# Mutating a minibinder against a Pseudomonas Ada metal-binding domain-containing protein

The target is an Ada metal-binding domain-containing protein from Pseudomonas.

Target sequence: MNIQTALLPPHAEMVRAMLERDTAYEGVFFTAVKTTGIFCRPSCTARKPKPENVEFFAHADDCLSAGYRACLRCKPLDAAAIAPDWVQR

Starting binder sequence: PSAERVRVLRKMRELIEIIIEEGSIEEVDTEFFMYGDEIDDEEVTPYAWRFNRNLDRMSKEETRELARELIRVVDRLIAQ

The two are predicted to dock like this:
């Protein structure tokens, strides 16, 4: 059993969540795209990668350790990337 | 290349032109990279990694030069 697999939802579930930009999976996994060298939140608004070019990680630090860079659009290392601090209610 | 593939290559080319104009990937960012993912070409993919591994170290002119290298690859793929 792969330790990474033990910490993650089923693969098919993560693929669907990524393709649907499901915010319920925010913080649950990160999408690392092998053809780009970038990792993203599941909710990233950019075009979604081919599922066969993706690997999933439970933690952003695992993505960094594997050599991926944080996406500049969804900023997966930032706590408030979806809503900037100045957009408070 | 198929008409669909040429359309994707031309879209990527448009984004590369923005990188050249700005000296930065920030305006295009993930969209540029995701077109590269769709192309999924062994000559294109290394450029994605070169941009990403050097993002904080390249000057604007170095960024433009890398983008100019890539646009020549893309133009060759369109012409095939």
């Amino acid at each position: 059993m792969n330790i990474q697999t033990a910490l993650l939802p089923p693969h098919a579930e993560m693929v669907r969540a990524m393709l649907e930009r499901d915010t319920a999976y925010e913080g649950v996994f990160f999408t690392a795209v092998k053809t780009t060298g970038i990792f993203c939140r599941p909710s990233c608004t950019a075009r979604k990668p081919k599922p066969e070019n993706v690997e999933f990680f439970a933690h952003a630090d695992d993505c960094l350790s594997a050599g991926y860079r944080a996406c500049l659009r969804c900023k997966p290392l930032d706590a408030a990337a979806i809503a900037p601090d100045w957009v408070q209610r | 290349p198929s008409a669909e593939r040429v359309r994707v290559l031309r879209k990527m080319r448009e984004l590369i032109e923005i990188i050249i104009e700005e000296g930065s990937i920030e305006e295009v960012d993930t969209e540029f990279f995701m077109y590269g993912d769709e192309i999924d070409d062994e000559e294109v993919t290394p450029y994605a990694w070169r941009f990403n591994r050097n993002l904080d170290r390249m000057s604007k002119e170095e960024t433009r030069e890398l983008a100019r290298e890539l646009i020549r690859v893309v133009d060759r793929l369109i012409a095939q």

All structures and binding effects here are computed predictions, not measurements.

## 1. Thr45→Ile

Thr45, in the binder's third helix, rests against target Thr35. Does Thr45→Ile make a better or a worse binder?

A better one, by prediction, and it becomes the running best. Isoleucine keeps the same partner, and its greasier side chain probably suits that threonine's methyl group.

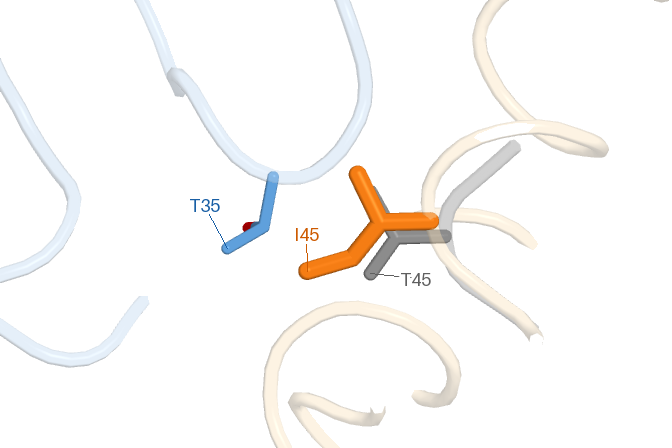
Thr45→Ile beside target Thr35, with the old side chain gray, the new one orange and the target blue. These views use one predicted model apiece and draw its polar contacts as dashes; the description keeps to bonds found in a majority of the models.

## 2. Asp29→Tyr

In the binder's second helix, Asp29 forms a salt bridge with target Arg69, touches target Leu72 and hydrogen-bonds to its backbone. Does Asp29→Tyr strengthen, weaken or preserve binding?

It strengthens predicted binding greatly and is carried forward. Tyrosine lies against target Ile38, Arg69, Cys71 and Leu72 and hydrogen-bonds to the Ala70 backbone. Covering this largely nonpolar patch seems worth more than the salt bridge.

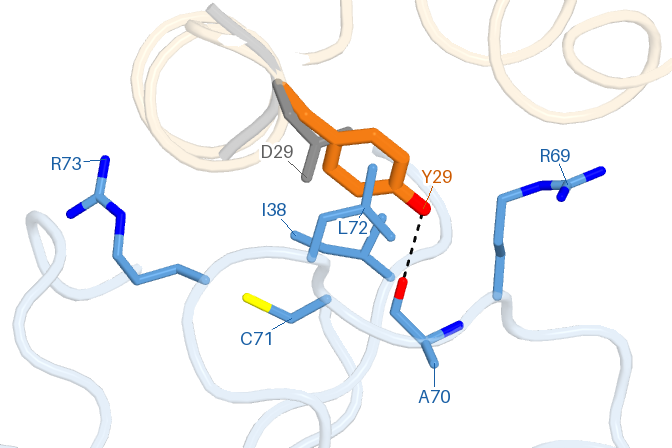
Asp29→Tyr with target Ile38, Arg69, Ala70, Cys71, Leu72 and Arg73.

## 3. Ile45→Arg

Binder Ile45 sits against target Thr35. Is Ile45→Arg good or bad news for binding?

Bad news, the prediction says, so isoleucine stays. Arginine still reaches that threonine, but binder Tyr29 loses target Ile38, Ala70 and Cys71. A long, charged side chain may shift how the binder sits.

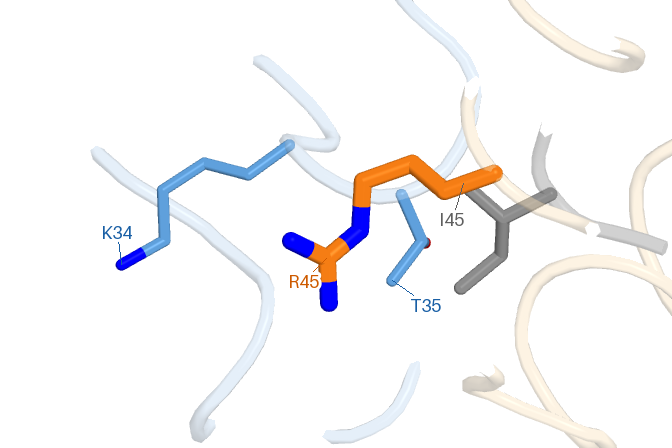
Ile45→Arg with target Lys34 and Thr35.

## 4. Asp37→Thr

Asp37, in the binder's second helix, hydrogen-bonds to the target's Thr35, Asn53 and Lys50 backbone and touches its Val33 and Pro49. Is Asp37→Thr affinity-enhancing, affinity-reducing or neutral?

Strongly affinity-reducing, as computed, and it is dropped. No reliable bound arrangement emerges. Threonine, uncharged and branched near the backbone, probably cannot sustain aspartate's hydrogen bonds.

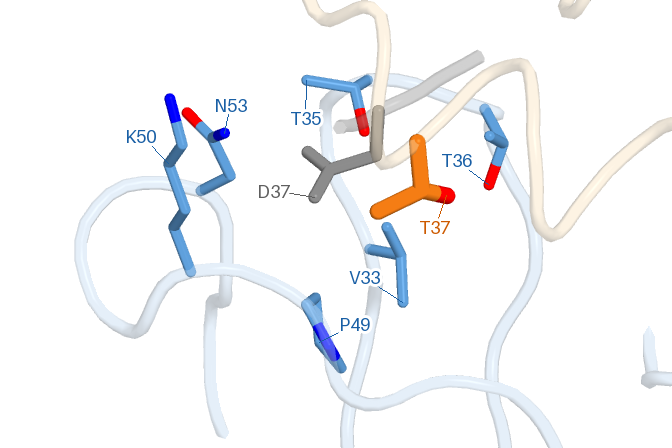
Asp37→Thr with target Val33, Thr35, Thr36, Pro49, Lys50 and Asn53.

## 5. Tyr29→Thr and Asp40→Trp

Binder Tyr29 covers the patch around target Cys71, while Asp40, in a binder loop, pairs with target Lys50 and hydrogen-bonds to target Asn53. Do Tyr29→Thr and Asp40→Trp make a better or a worse binder?

A far worse one, by prediction, and neither is kept. The binder cannot be placed with confidence. Losing the ring, losing the charge or adding tryptophan's bulk could each be responsible.

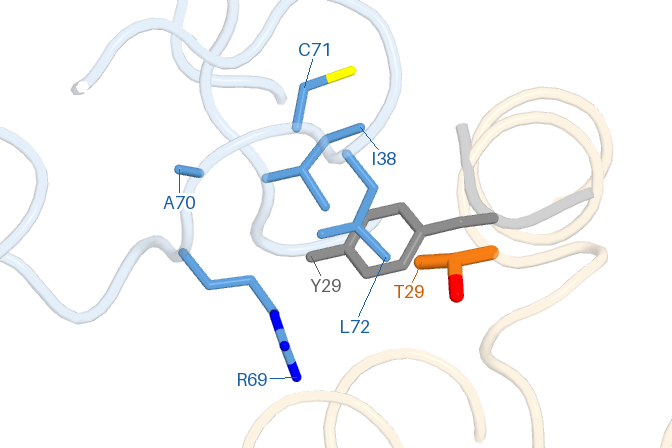
Tyr29→Thr with target Ile38, Arg69, Ala70, Cys71 and Leu72.

## 6. Glu26→Pro

Glu26, in the loop before the binder's second helix, has no lasting contact with the target. Does Glu26→Pro strengthen, weaken or preserve binding?

It weakens modelled binding greatly, so the running best stands. Proline finds no steady partner either, while binder Thr30 loses target Cys71 and its bond to the target's Arg73 backbone. Proline's rigidity may reposition the helix that follows.

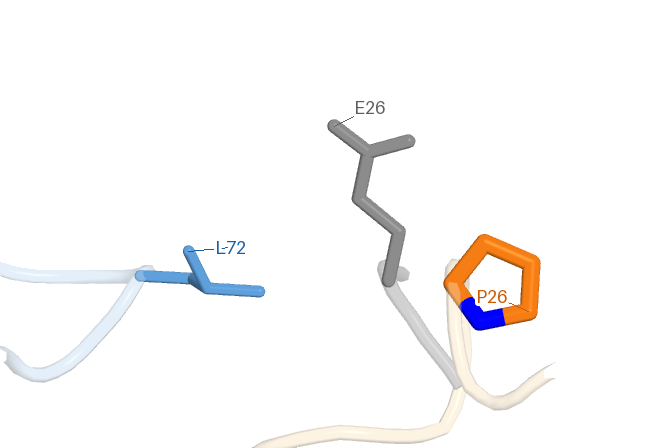
Glu26→Pro with target Leu72.

## 7. Asn52→Asp

Asn52, in the binder's third helix, hydrogen-bonds to the target backbone at Thr36 and Gly37 and also contacts target Arg69. Is Asn52→Asp good or bad news?

Very bad news for predicted binding, and it is set aside. No dependable complex is found. Aspartate lacks asparagine's hydrogen-bond donor, which the target's backbone carbonyls probably need.

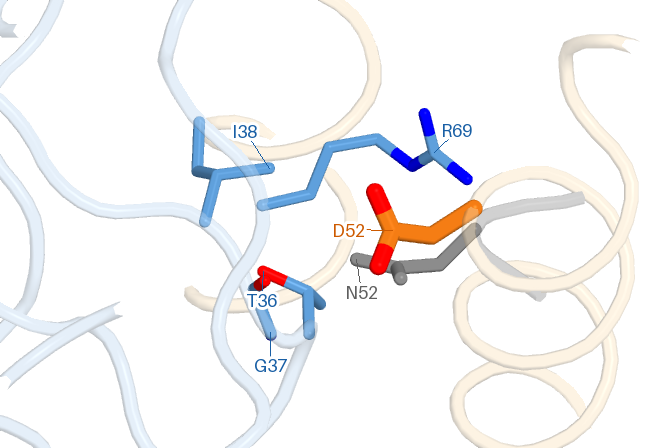
Asn52→Asp laid onto the earlier design's pose, with target Thr36, Gly37, Ile38 and Arg69.

## 8. Thr30→Ala and Glu31→Asp

In the binder's second helix, Thr30 touches target Cys71 and Arg73 and bonds to that arginine's backbone, while Glu31 pairs with its charge. Do Thr30→Ala and Glu31→Asp enhance affinity, reduce it or leave it alone?

They sharply reduce computed affinity and are discarded. Neither new residue holds a target contact, and binder Tyr29 loses part of its patch. Both may be too short, though their effects cannot be separated here.

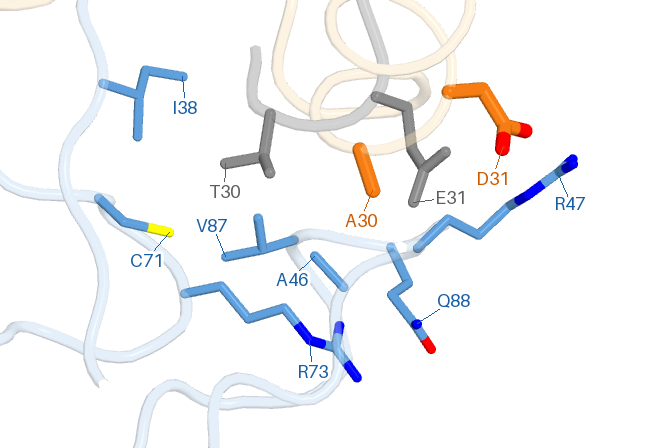
Thr30→Ala and Glu31→Asp with target residues including Ala46, Arg47, Cys71 and Arg73.

## 9. Tyr35→Val and Leu55→Ile

Tyr35, in the binder's second helix, touches and hydrogen-bonds to target Arg47, and binder loop residue Leu55 leans on target Arg69. Do Tyr35→Val and Leu55→Ile make a better or a worse binder?

A better one, by prediction, and both join the running best. Each still touches its arginine. Binder Glu31 switches its salt bridge from target Arg73 to Arg47, and binder Arg53 bonds to the target's Gly67 backbone. The smaller valine may make room for that switch, but neither mutation can be credited alone.

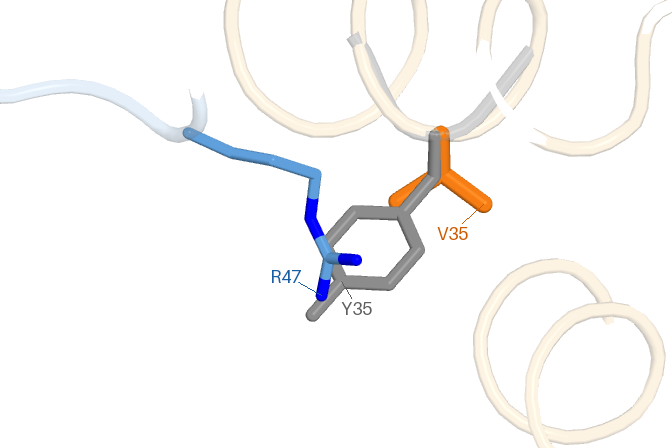
Tyr35→Val with target Arg47.

## 10. Glu38→Lys and Ile45→Phe

Glu38, in the binder's second helix, pairs with target Arg47 and bonds through its own backbone to target Lys50; binder Ile45 touches target Thr35. Do Glu38→Lys and Ile45→Phe strengthen, weaken or preserve binding?

They are predicted to weaken it greatly, and neither is retained. The mutant has no trustworthy placement. Lysine probably repels the target's positive residues, although phenylalanine's bulk may also matter.

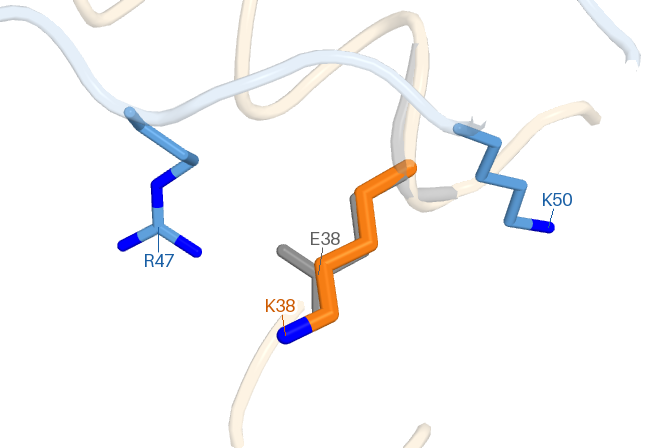
Glu38→Lys laid onto the earlier design's pose, with target Arg47 and Lys50.

## 11. Thr30→Met

Binder Thr30 nestles against target Cys71 and Arg73. Is Thr30→Met good or bad news?

Bad news for modelled binding, so threonine remains. Methionine keeps both partners and adds target Ala46, but binder Tyr29 loses target Ile38, Ala70 and Cys71. The longer side chain may crowd the neighbouring ring out of place.

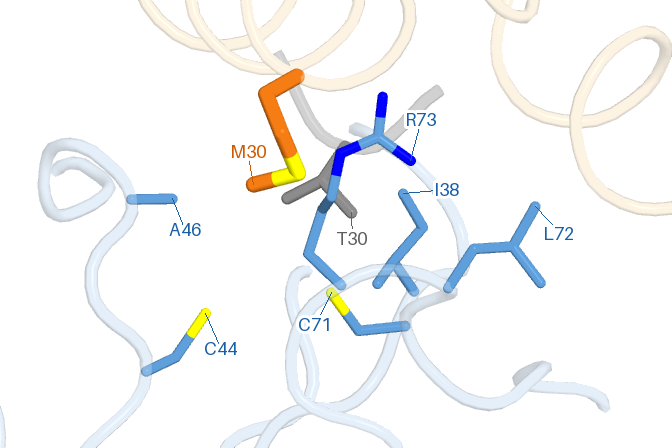
Thr30→Met with target Ile38, Cys44, Ala46, Cys71, Leu72 and Arg73.

## 12. Ile55→Asn

Binder Ile55 lies against target Arg69. Is Ile55→Asn affinity-enhancing, affinity-reducing or neutral?

Affinity-reducing, as computed, and it is not kept. Asparagine only grazes target Leu72, and binder Tyr29 again slips. A nonpolar residue probably suits the arginine's hydrocarbon stem better than a polar amide does.

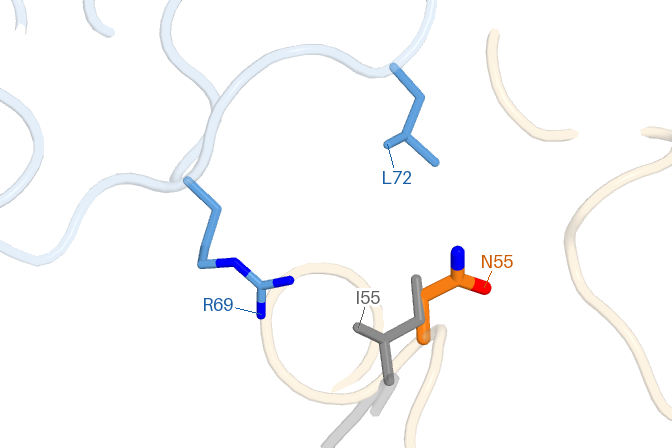
Ile55→Asn with target Arg69 and Leu72.

## 13. Phe33→Tyr

Phe33, in the binder's second helix, presses on target Thr36 and Ile38, and its backbone bonds to that threonine. Does Phe33→Tyr make a better or a worse binder?

A far worse one, by prediction, so phenylalanine stays. Tyrosine touches the same pair without the backbone bond, and binder Tyr29 and Thr30 both lose target Cys71. The site may have no room for an added hydroxyl.

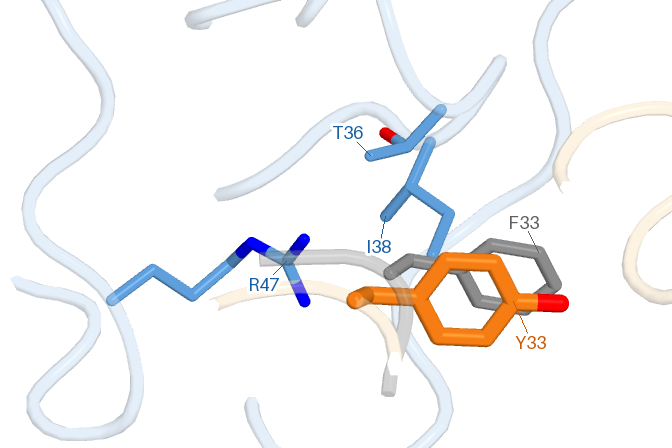
Phe33→Tyr with target Thr36, Ile38 and Arg47.

## 14. Tyr29→Asp and Val35→Tyr

Binder Tyr29 spans target Ile38 and Arg69 through Leu72, while binder Val35 touches target Arg47. Do the reversions Tyr29→Asp and Val35→Tyr strengthen, weaken or preserve binding?

They weaken expected binding greatly and are dropped. Aspartate holds only target Leu72. Binder Tyr35 still touches target Arg47, but binder Glu31 loses its salt bridge there. Uncovering the patch probably contributes, given mutant 2.

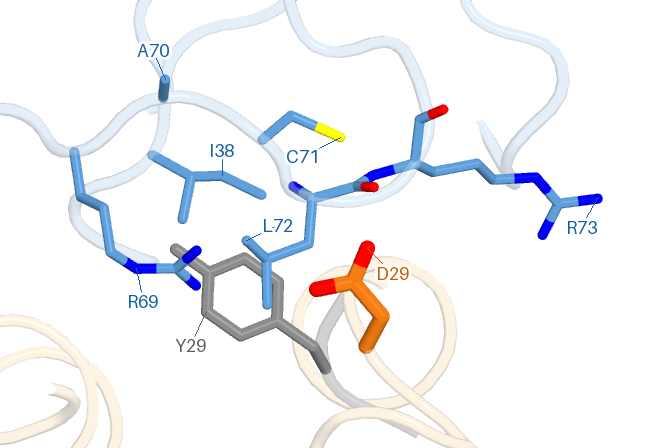
Tyr29→Asp with target Ile38, Arg69, Ala70, Cys71, Leu72 and Arg73.

## 15. Thr30→Ser

In the running best, Thr30 meets target Cys71 and Arg73. Is Thr30→Ser good or bad news?

Very bad news for predicted binding, and threonine is retained. Serine merely brushes target Arg73, and binder Tyr29 loses target Cys71. Threonine's methyl group appears to supply useful packing, and the methionine result suggests that the fit depends closely on size.

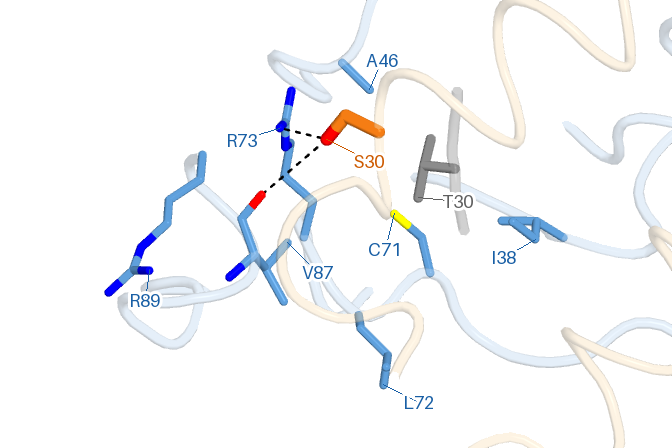
Thr30→Ser with target residues including Ile38, Ala46, Cys71 and Arg73.

## 16. Tyr29→Asp

Binder Tyr29 covers the target's Ile38, Arg69, Cys71 and Leu72 and bonds to its Ala70 backbone. Is Tyr29→Asp alone affinity-enhancing, affinity-reducing or neutral?

Strongly affinity-reducing, as computed, so tyrosine stays. Aspartate pairs with target Arg69 and contacts Leu72 but leaves the rest of the patch. As in mutant 2, a salt bridge seems a poor substitute for the ring.

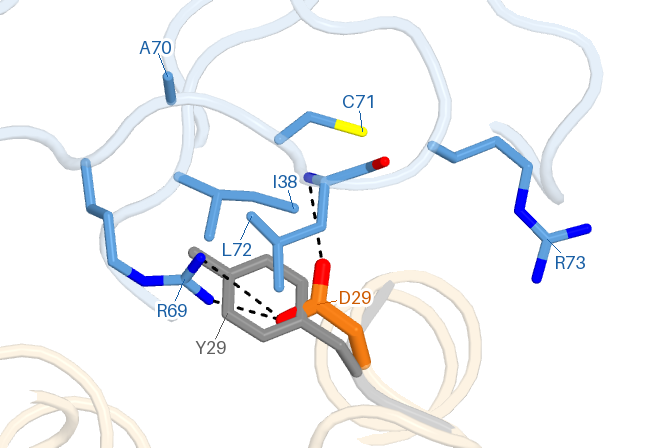
Tyr29→Asp with target Ile38 and Arg69 through Arg73.

## 17. Glu38→Phe and Ala48→Arg

Binder Glu38 engages target Arg47 and Lys50, and Ala48, in the binder's third helix, sits against target Thr36. Do Glu38→Phe and Ala48→Arg make a better or a worse binder?

A far worse one, by prediction, and neither is adopted. The bound arrangement is uncertain. Removing a salt bridge, forcing arginine into alanine's small space, or both could explain the loss.

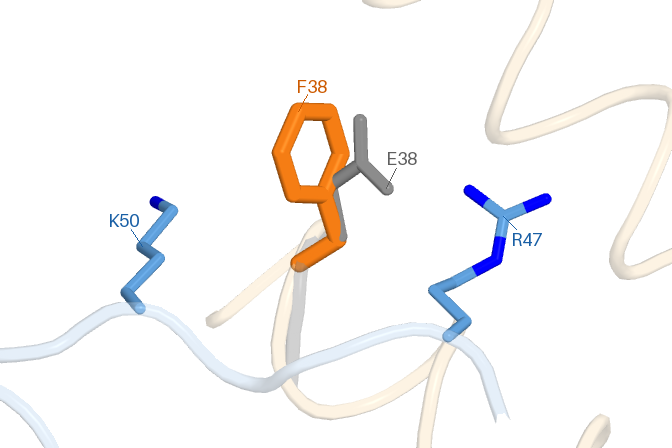
Glu38→Phe laid onto the earlier design's pose, with target Arg47 and Lys50.

## Which design is best overall?

Mutant 9, which carries Asp29→Tyr, Tyr35→Val, Thr45→Ile and Leu55→Ile. It is predicted to bind far better than the starting design, and its interface is modelled with confidence.

Final binder sequence: PSAERVRVLRKMRELIEIIIEEGSIEEVYTEFFMVGDEIDDEEVIPYAWRFNRNIDRMSKEETRELARELIRVVDRLIAQ

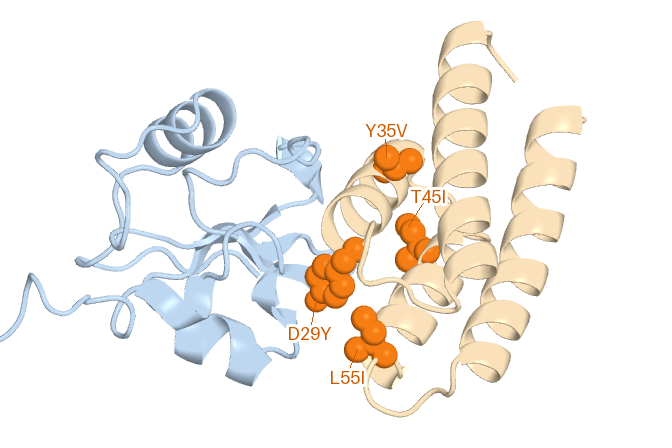
The final complex, with the target pale blue, the binder pale orange and the side chains that differ from the start as orange spheres.

## What does this target want from a binder?

The predictions favor close packing from the binder's second helix: tyrosine at 29 over target Ile38 and Arg69 through Leu72, threonine at 30 against target Cys71 and Arg73, and phenylalanine at 33 on target Thr36 and Ile38. They also favor branched nonpolar residues, with isoleucine at binder positions 45 and 55. Valine at binder position 35 is supported only in combination.

Among polar contacts, they favor binder Asp37 bonding to target Thr35, Lys50 and Asn53, and binder Asn52 bonding to the target backbone at Thr36 and Gly37. Acidic residues at binder positions 31, 38 and 40 complement target Arg47 and Lys50, and a small residue at binder position 48 fits against target Thr36, though the evidence for these comes from paired mutations.

On the binder, the predictions argue against removing the ring at 29, shrinking or lengthening residue 30, adding a hydroxyl at 33, or placing threonine at 37, arginine at 45, aspartate at 52 or asparagine at 55. They also disfavor proline at 26, even though that position has no steady contact with the target.